Mutating a minibinder against a Cyclobacterium DsbD domain protein

The target is a protein-disulfide reductase DsbD domain-containing protein from Cyclobacterium.

Target sequence: MSCLPLNKIFIWCYILLLQGSVLAQTKDRRFIEFKDKPEFTISTGDEKHLSLSFIIKEGYHIQANRVNDENLLPSKLSFESAEGLIIGDPVYPQADEFRMEGVKEPLAVFGDTLEIQVPVKTTDTMKKQRFLIKGQLYYQPCDASKCYYPREFDFNLSIRVK

Starting binder sequence: NEKDRQRLLIFKNGNRYRTFYVYIDPETGEPVMNGFSLELEPGLSDEEVIKEAIEHLEKHHGFKVDPKDVEIHDDDEMLSINGLPVKELAEQ

Predicted complex (target, then binder):
């Protein structure tokens, strides 16, 4: 009668879990980073535009929020919903024009620092509280000659209702 | 490695085709997804469309793909595949 030792099976499961986590984290950082900000503050019954900044790494661009070619994948900023907090449609900056090698039409892109304005509104009866909202920037990175698979950049948005 | 290198994905909407050629960039190790559109004569078979797409890719982008590595799908599958295969490849 032979049985596999329980401790060997347990160790094997640990190794698989760790590998998956490391890979997901490292891939998100090559093209873009979120420029962290202190907690945003908004009063009860108020409306405010929050300014979110993303740094696009040197040598790369990302597709703008509107694209000129059906084969390009536009940037889209989105947030998980939070009860009592109304998050409106993001306001993107004017795109830059970029002429990629071998492409007839210029691309509409963002480079360097990308600042997106996010309208946020609270109700008059909202309790003073803190929100930690998961946000996501969907984007397609390109360099001078090629475009990569689109990616999802996950971040947290901290809002204090005072 | 040849399995890591390339595919050609074709998404059919009538006689219009959105296409993507995909490979792993050897300098960055990141998957590349470059697209072009084709508008072809109506009534072509899938085999004829695949041939036209391969010829266009080679002529205009200098990229060769083996016909066995070409996939053709309806464009409504692209919404599903665009969300699904693009995210799956990016997570690998």

The structures and binding effects described here all come from computation, not from measurement.

1. What does G35L, in the binder's third strand, do to the starting design? Prediction: Computed binding goes down. Binder G35 only grazes target N71, and with leucine the binder cannot be placed reliably. There may be too little room for a large side chain here. The starting design remains the current lead.

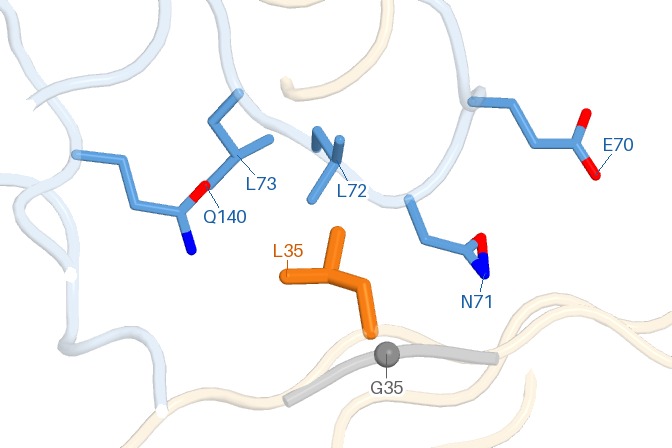
G35L overlaid on the earlier pose, with the old side chain in gray, the new one in orange, and target E70, N71, L72, L73 and Q140 in blue. Here and below, any dashes link polar atoms that lie close in one sampled model; the text follows the consensus of the predictions, so the two can differ.

2. How does the binder respond to F20D in its second strand? Prediction: The mutation is predicted to destabilize the complex greatly. Binder F20 rests against target N71, whereas the aspartate variant has no dependable modelled position. A short, charged side chain probably cannot replace the ring's broad contact surface. F20 stays.

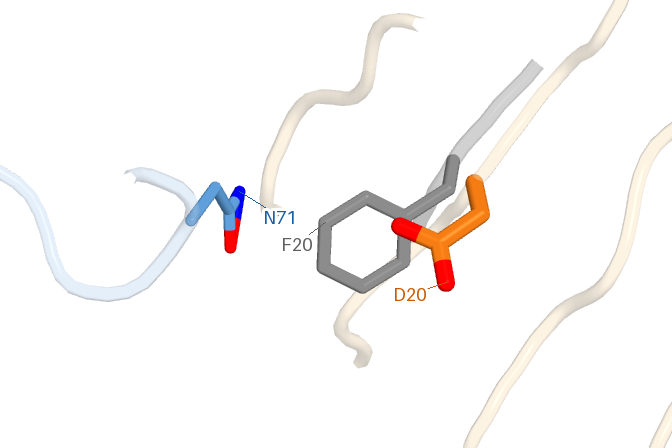
F20D overlaid on the earlier pose, beside target N71.

3. What follows from N34W in the third strand? Prediction: This variant is a poorer predicted binder. Binder N34 hydrogen-bonds to the backbone of target C147, but how the tryptophan variant docks is uncertain. Its bulky ring may be unable to fit and preserve that bond. The mutation is dropped.

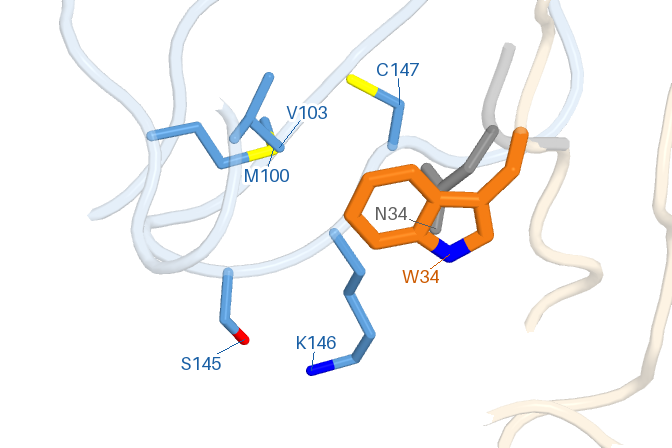
N34W with target M100, V103, S145, K146 and C147.

4. What happens when R18D reverses a charge in the second strand? Prediction: Computed binding goes down sharply. Binder R18 lies against target E70 and hydrogen-bonds to its backbone, while aspartate yields no trustworthy arrangement of the complex. Repulsion between the acidic side chains is a plausible cause, as is the loss of reach. R18 is retained.

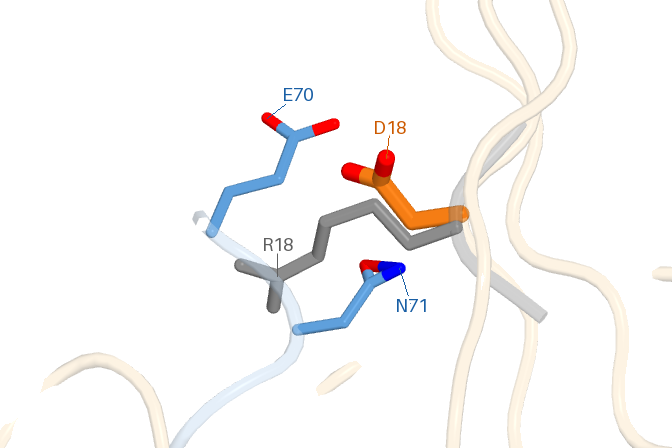
R18D overlaid on the earlier pose, near target E70 and N71.

5. Does adding a hydroxyl through F20Y, in the second strand, matter? Prediction: It is expected to enhance affinity greatly. Binder Y20 keeps the ring's contact with target N71 and adds a hydrogen bond to that residue's backbone, which likely anchors this target loop. Nearby, binder R18 gains contact with target N71, and binder S37 shifts a hydrogen bond from target E70 to D69. This variant becomes the current lead.

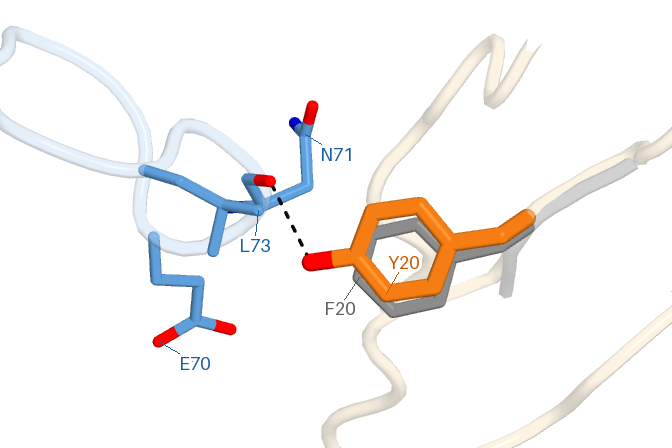
F20Y with target E70, N71 and L73.

6. How does G35Y in the third strand compare with the current lead? Prediction: It is a poorer predicted binder. Tyrosine presses against target N71 and L72, where glycine made almost no contact. However, binder N34 loses its contact with target K146 and its bond to the C147 backbone, and binder S37 loses its bond to target D69. The added bulk seems to displace neighboring interactions, so glycine stays.

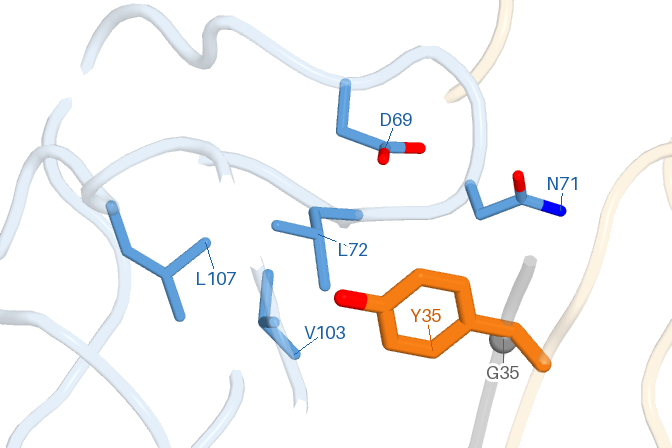
G35Y among target D69, N71, L72, V103 and L107.

7. What is the effect of S37Y, farther along the third strand? Prediction: A large reduction in affinity is expected. Binder S37 hydrogen-bonds to target D69 and N71, and tyrosine trades these bonds for contact with target E70. The backbone of binder G35 gains a bond to target N71, while binder E30 loses touch with target F31. Serine's short reach probably suits this polar loop better, and it is kept.

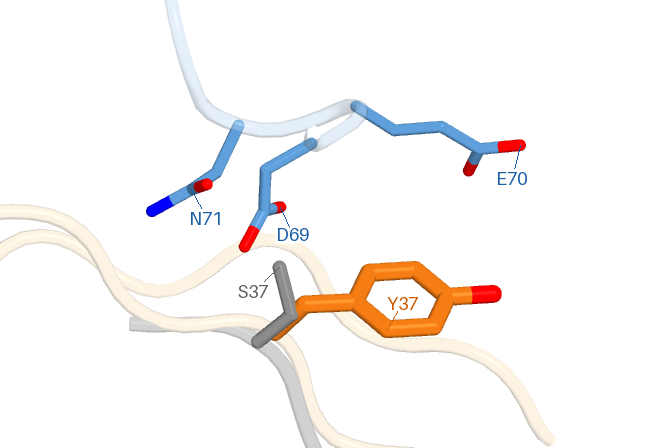
S37Y beside target D69, E70 and N71.

8. What does N82L do in the binder's second helix? Prediction: It is predicted to stabilize the complex. Binder N82 has no consistent partner on the target, but leucine settles against target Y149, and binder L84 gains contact with target P150. Covering these rings with nonpolar side chains is the likely benefit. The current lead now carries F20Y and N82L.

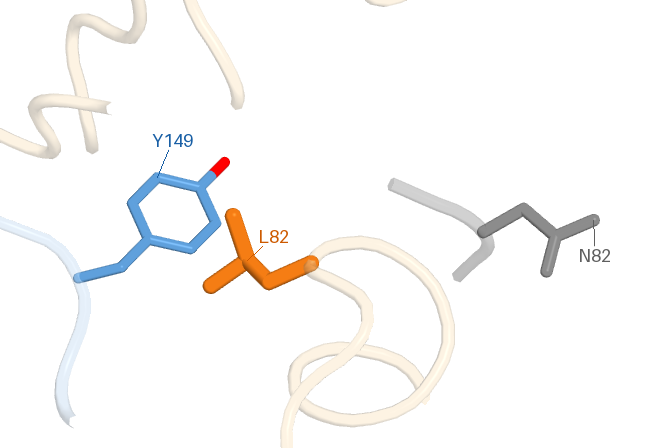
N82L beside target Y149, with the old binder overlaid on the new pose.

9. Does M33L in the third strand make a difference? Prediction: Computed binding is about the same. Like methionine, leucine touches target Y149 and pairs its backbone with that of target C147. It gives up contact with target L73 but gains a hydrogen bond from its backbone to target Q140, changes that may offset each other. The current lead keeps M33.

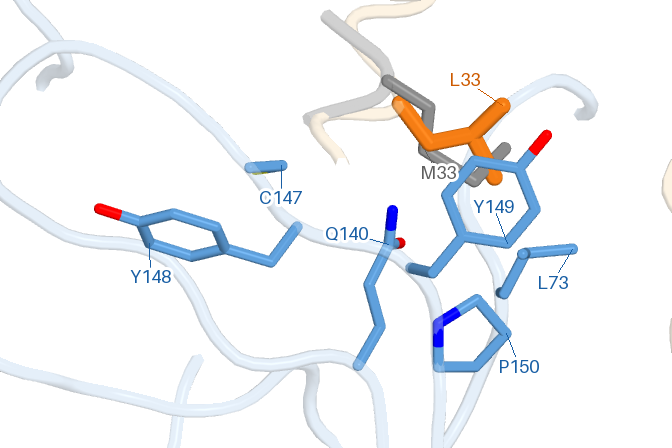
M33L with target L73, Q140, C147, Y148, Y149 and P150.

10. What if N34Q lengthens a side chain in the third strand? Prediction: Expected affinity hardly changes. Glutamine preserves the hydrogen bond to the target C147 backbone but loses contact with target K146, while binder M33 picks up target P150. Either amide apparently serves here, unlike tryptophan. N34 stays.

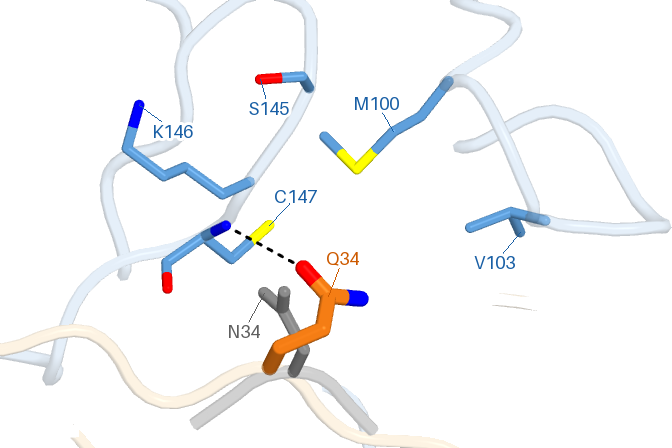
N34Q with target M100, V103, S145, K146 and C147.

11. How does R18K fare in the second strand? Prediction: The variant is a comparable predicted binder. Lysine still lies along target E70 and N71, though it lacks arginine's hydrogen bond to the E70 backbone. Taken with R18D, this suggests that a long, positive side chain matters more than that particular bond. The current lead is unchanged.

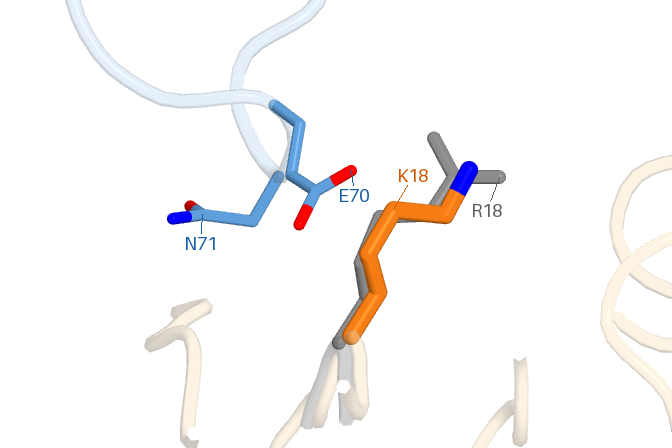
R18K near target E70 and N71.

12. What comes of Y20N in the second strand? Prediction: Computed binding goes down. Asparagine only brushes target N71, without tyrosine's ring contact or its bond to the target backbone. Binder R18 also parts from target N71, and binder S37 moves a bond from target D69 to E70. New contacts of binder M33 with target P150 and binder P85 with target Y138 apparently do not compensate. Y20 is kept.

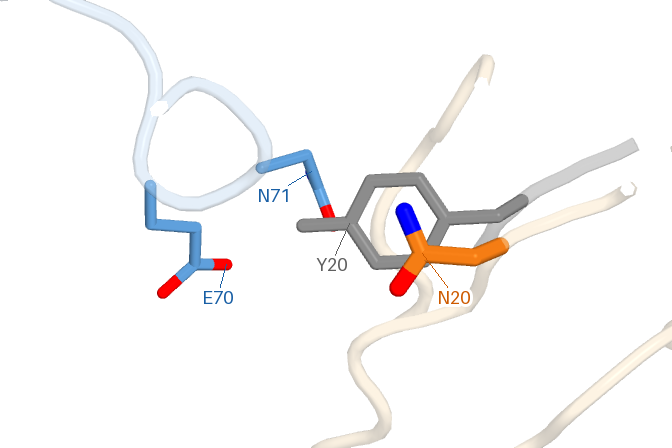
Y20N near target E70 and N71.

13. How does F36L in the third strand affect the complex? Prediction: The mutation is predicted to destabilize it. Binder F36 scarcely meets target N71. In the variant, the backbones of binder L36 and L82 hydrogen-bond to target N71 and Y149, respectively, but binder S37 loses its bonds to target D69 and N71. Phenylalanine may help indirectly by holding the strand in position, and it stays.

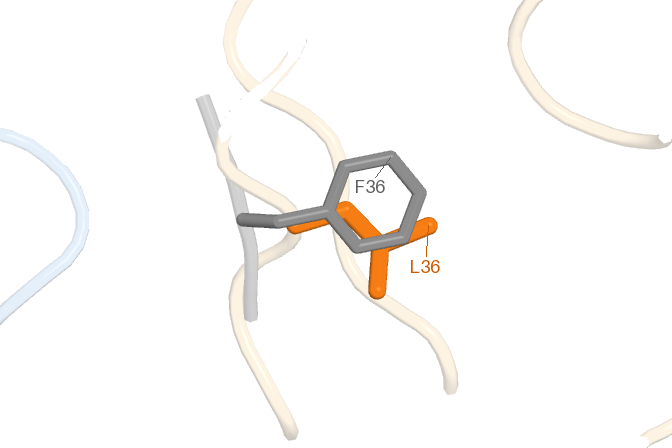
F36L with the old binder overlaid on the new pose and no target residue near enough to draw.

14. What happens when D25A removes a charge from the second strand? Prediction: Computed binding holds roughly steady. Alanine touches target K146, as aspartate does. Binder E27 gains a salt bridge to that lysine but also approaches the like-charged target D143, and binder E30 loses contact with target F31. The charge of binder D25 appears dispensable, though the mutation is not carried forward.

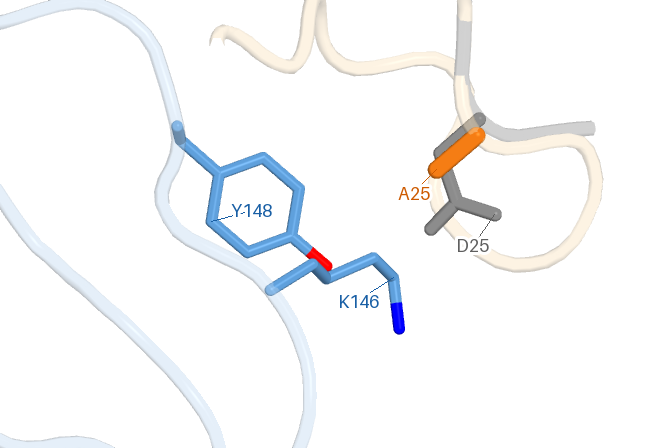
D25A beside target K146 and Y148.

15. What does Y20F in the second strand do now that N82L is present? Prediction: It is expected to reduce affinity. Phenylalanine maintains contact with target N71 but cannot hydrogen-bond to its backbone, and binder S37 switches a bond from target D69 back to E70. This again points to the value of the tyrosine hydroxyl. The current lead keeps Y20.

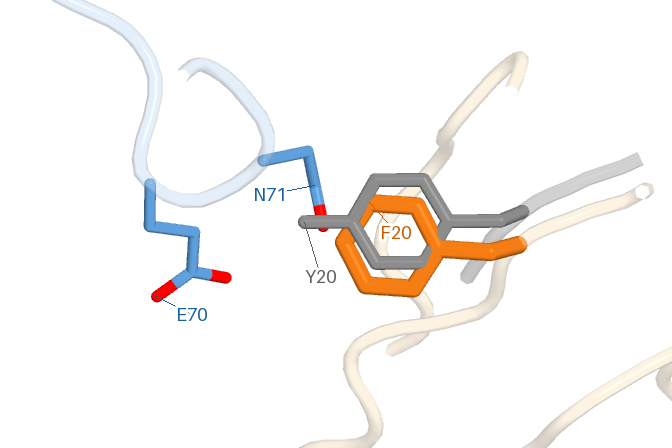
Y20F near target E70 and N71.

The best design overall carries F20Y and N82L. It is a far better predicted binder than the starting design, and its interface is modelled with confidence.

Final binder sequence: NEKDRQRLLIFKNGNRYRTYYVYIDPETGEPVMNGFSLELEPGLSDEEVIKEAIEHLEKHHGFKVDPKDVEIHDDDEMLSILGLPVKELAEQ

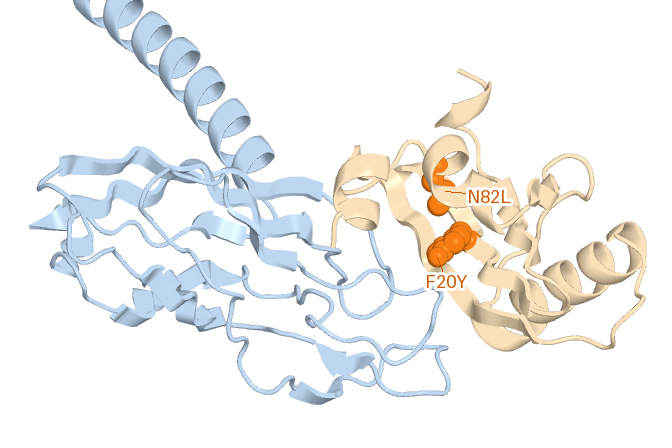
The whole final complex, with the target in pale blue, the binder in pale orange and the side chains that differ from the start as orange spheres.

What does this target want from a binder? At the target's D69 to N71 loop, the predictions favor well-placed hydrogen bonds and complementary charge. On the binder, that means tyrosine at position 20, serine at 37, and arginine or lysine at 18. Binder R16 adds a salt bridge to target E70, though no mutation tests it.

Along target K146 to P150, the predictions favor backbone pairing with nonpolar cover. Binder P31 and M33 pair with the backbones of target Y149 and C147, while binder L82 and L84 lie against Y149. Leucine is preferred to asparagine at binder position 82, methionine or leucine serves at 33, and asparagine or glutamine at 34. Binder E30, also untested, forms salt bridges with target R30 and R151.

On the binder, the predictions argue against aspartate at 18 or 20, losing the ring or hydroxyl at 20, bulky replacements at 34, 35 or 37, and leucine in place of F36. Keeping the existing hydrogen bonds, particularly those of binder S37, appears to matter more than adding contacts beside them.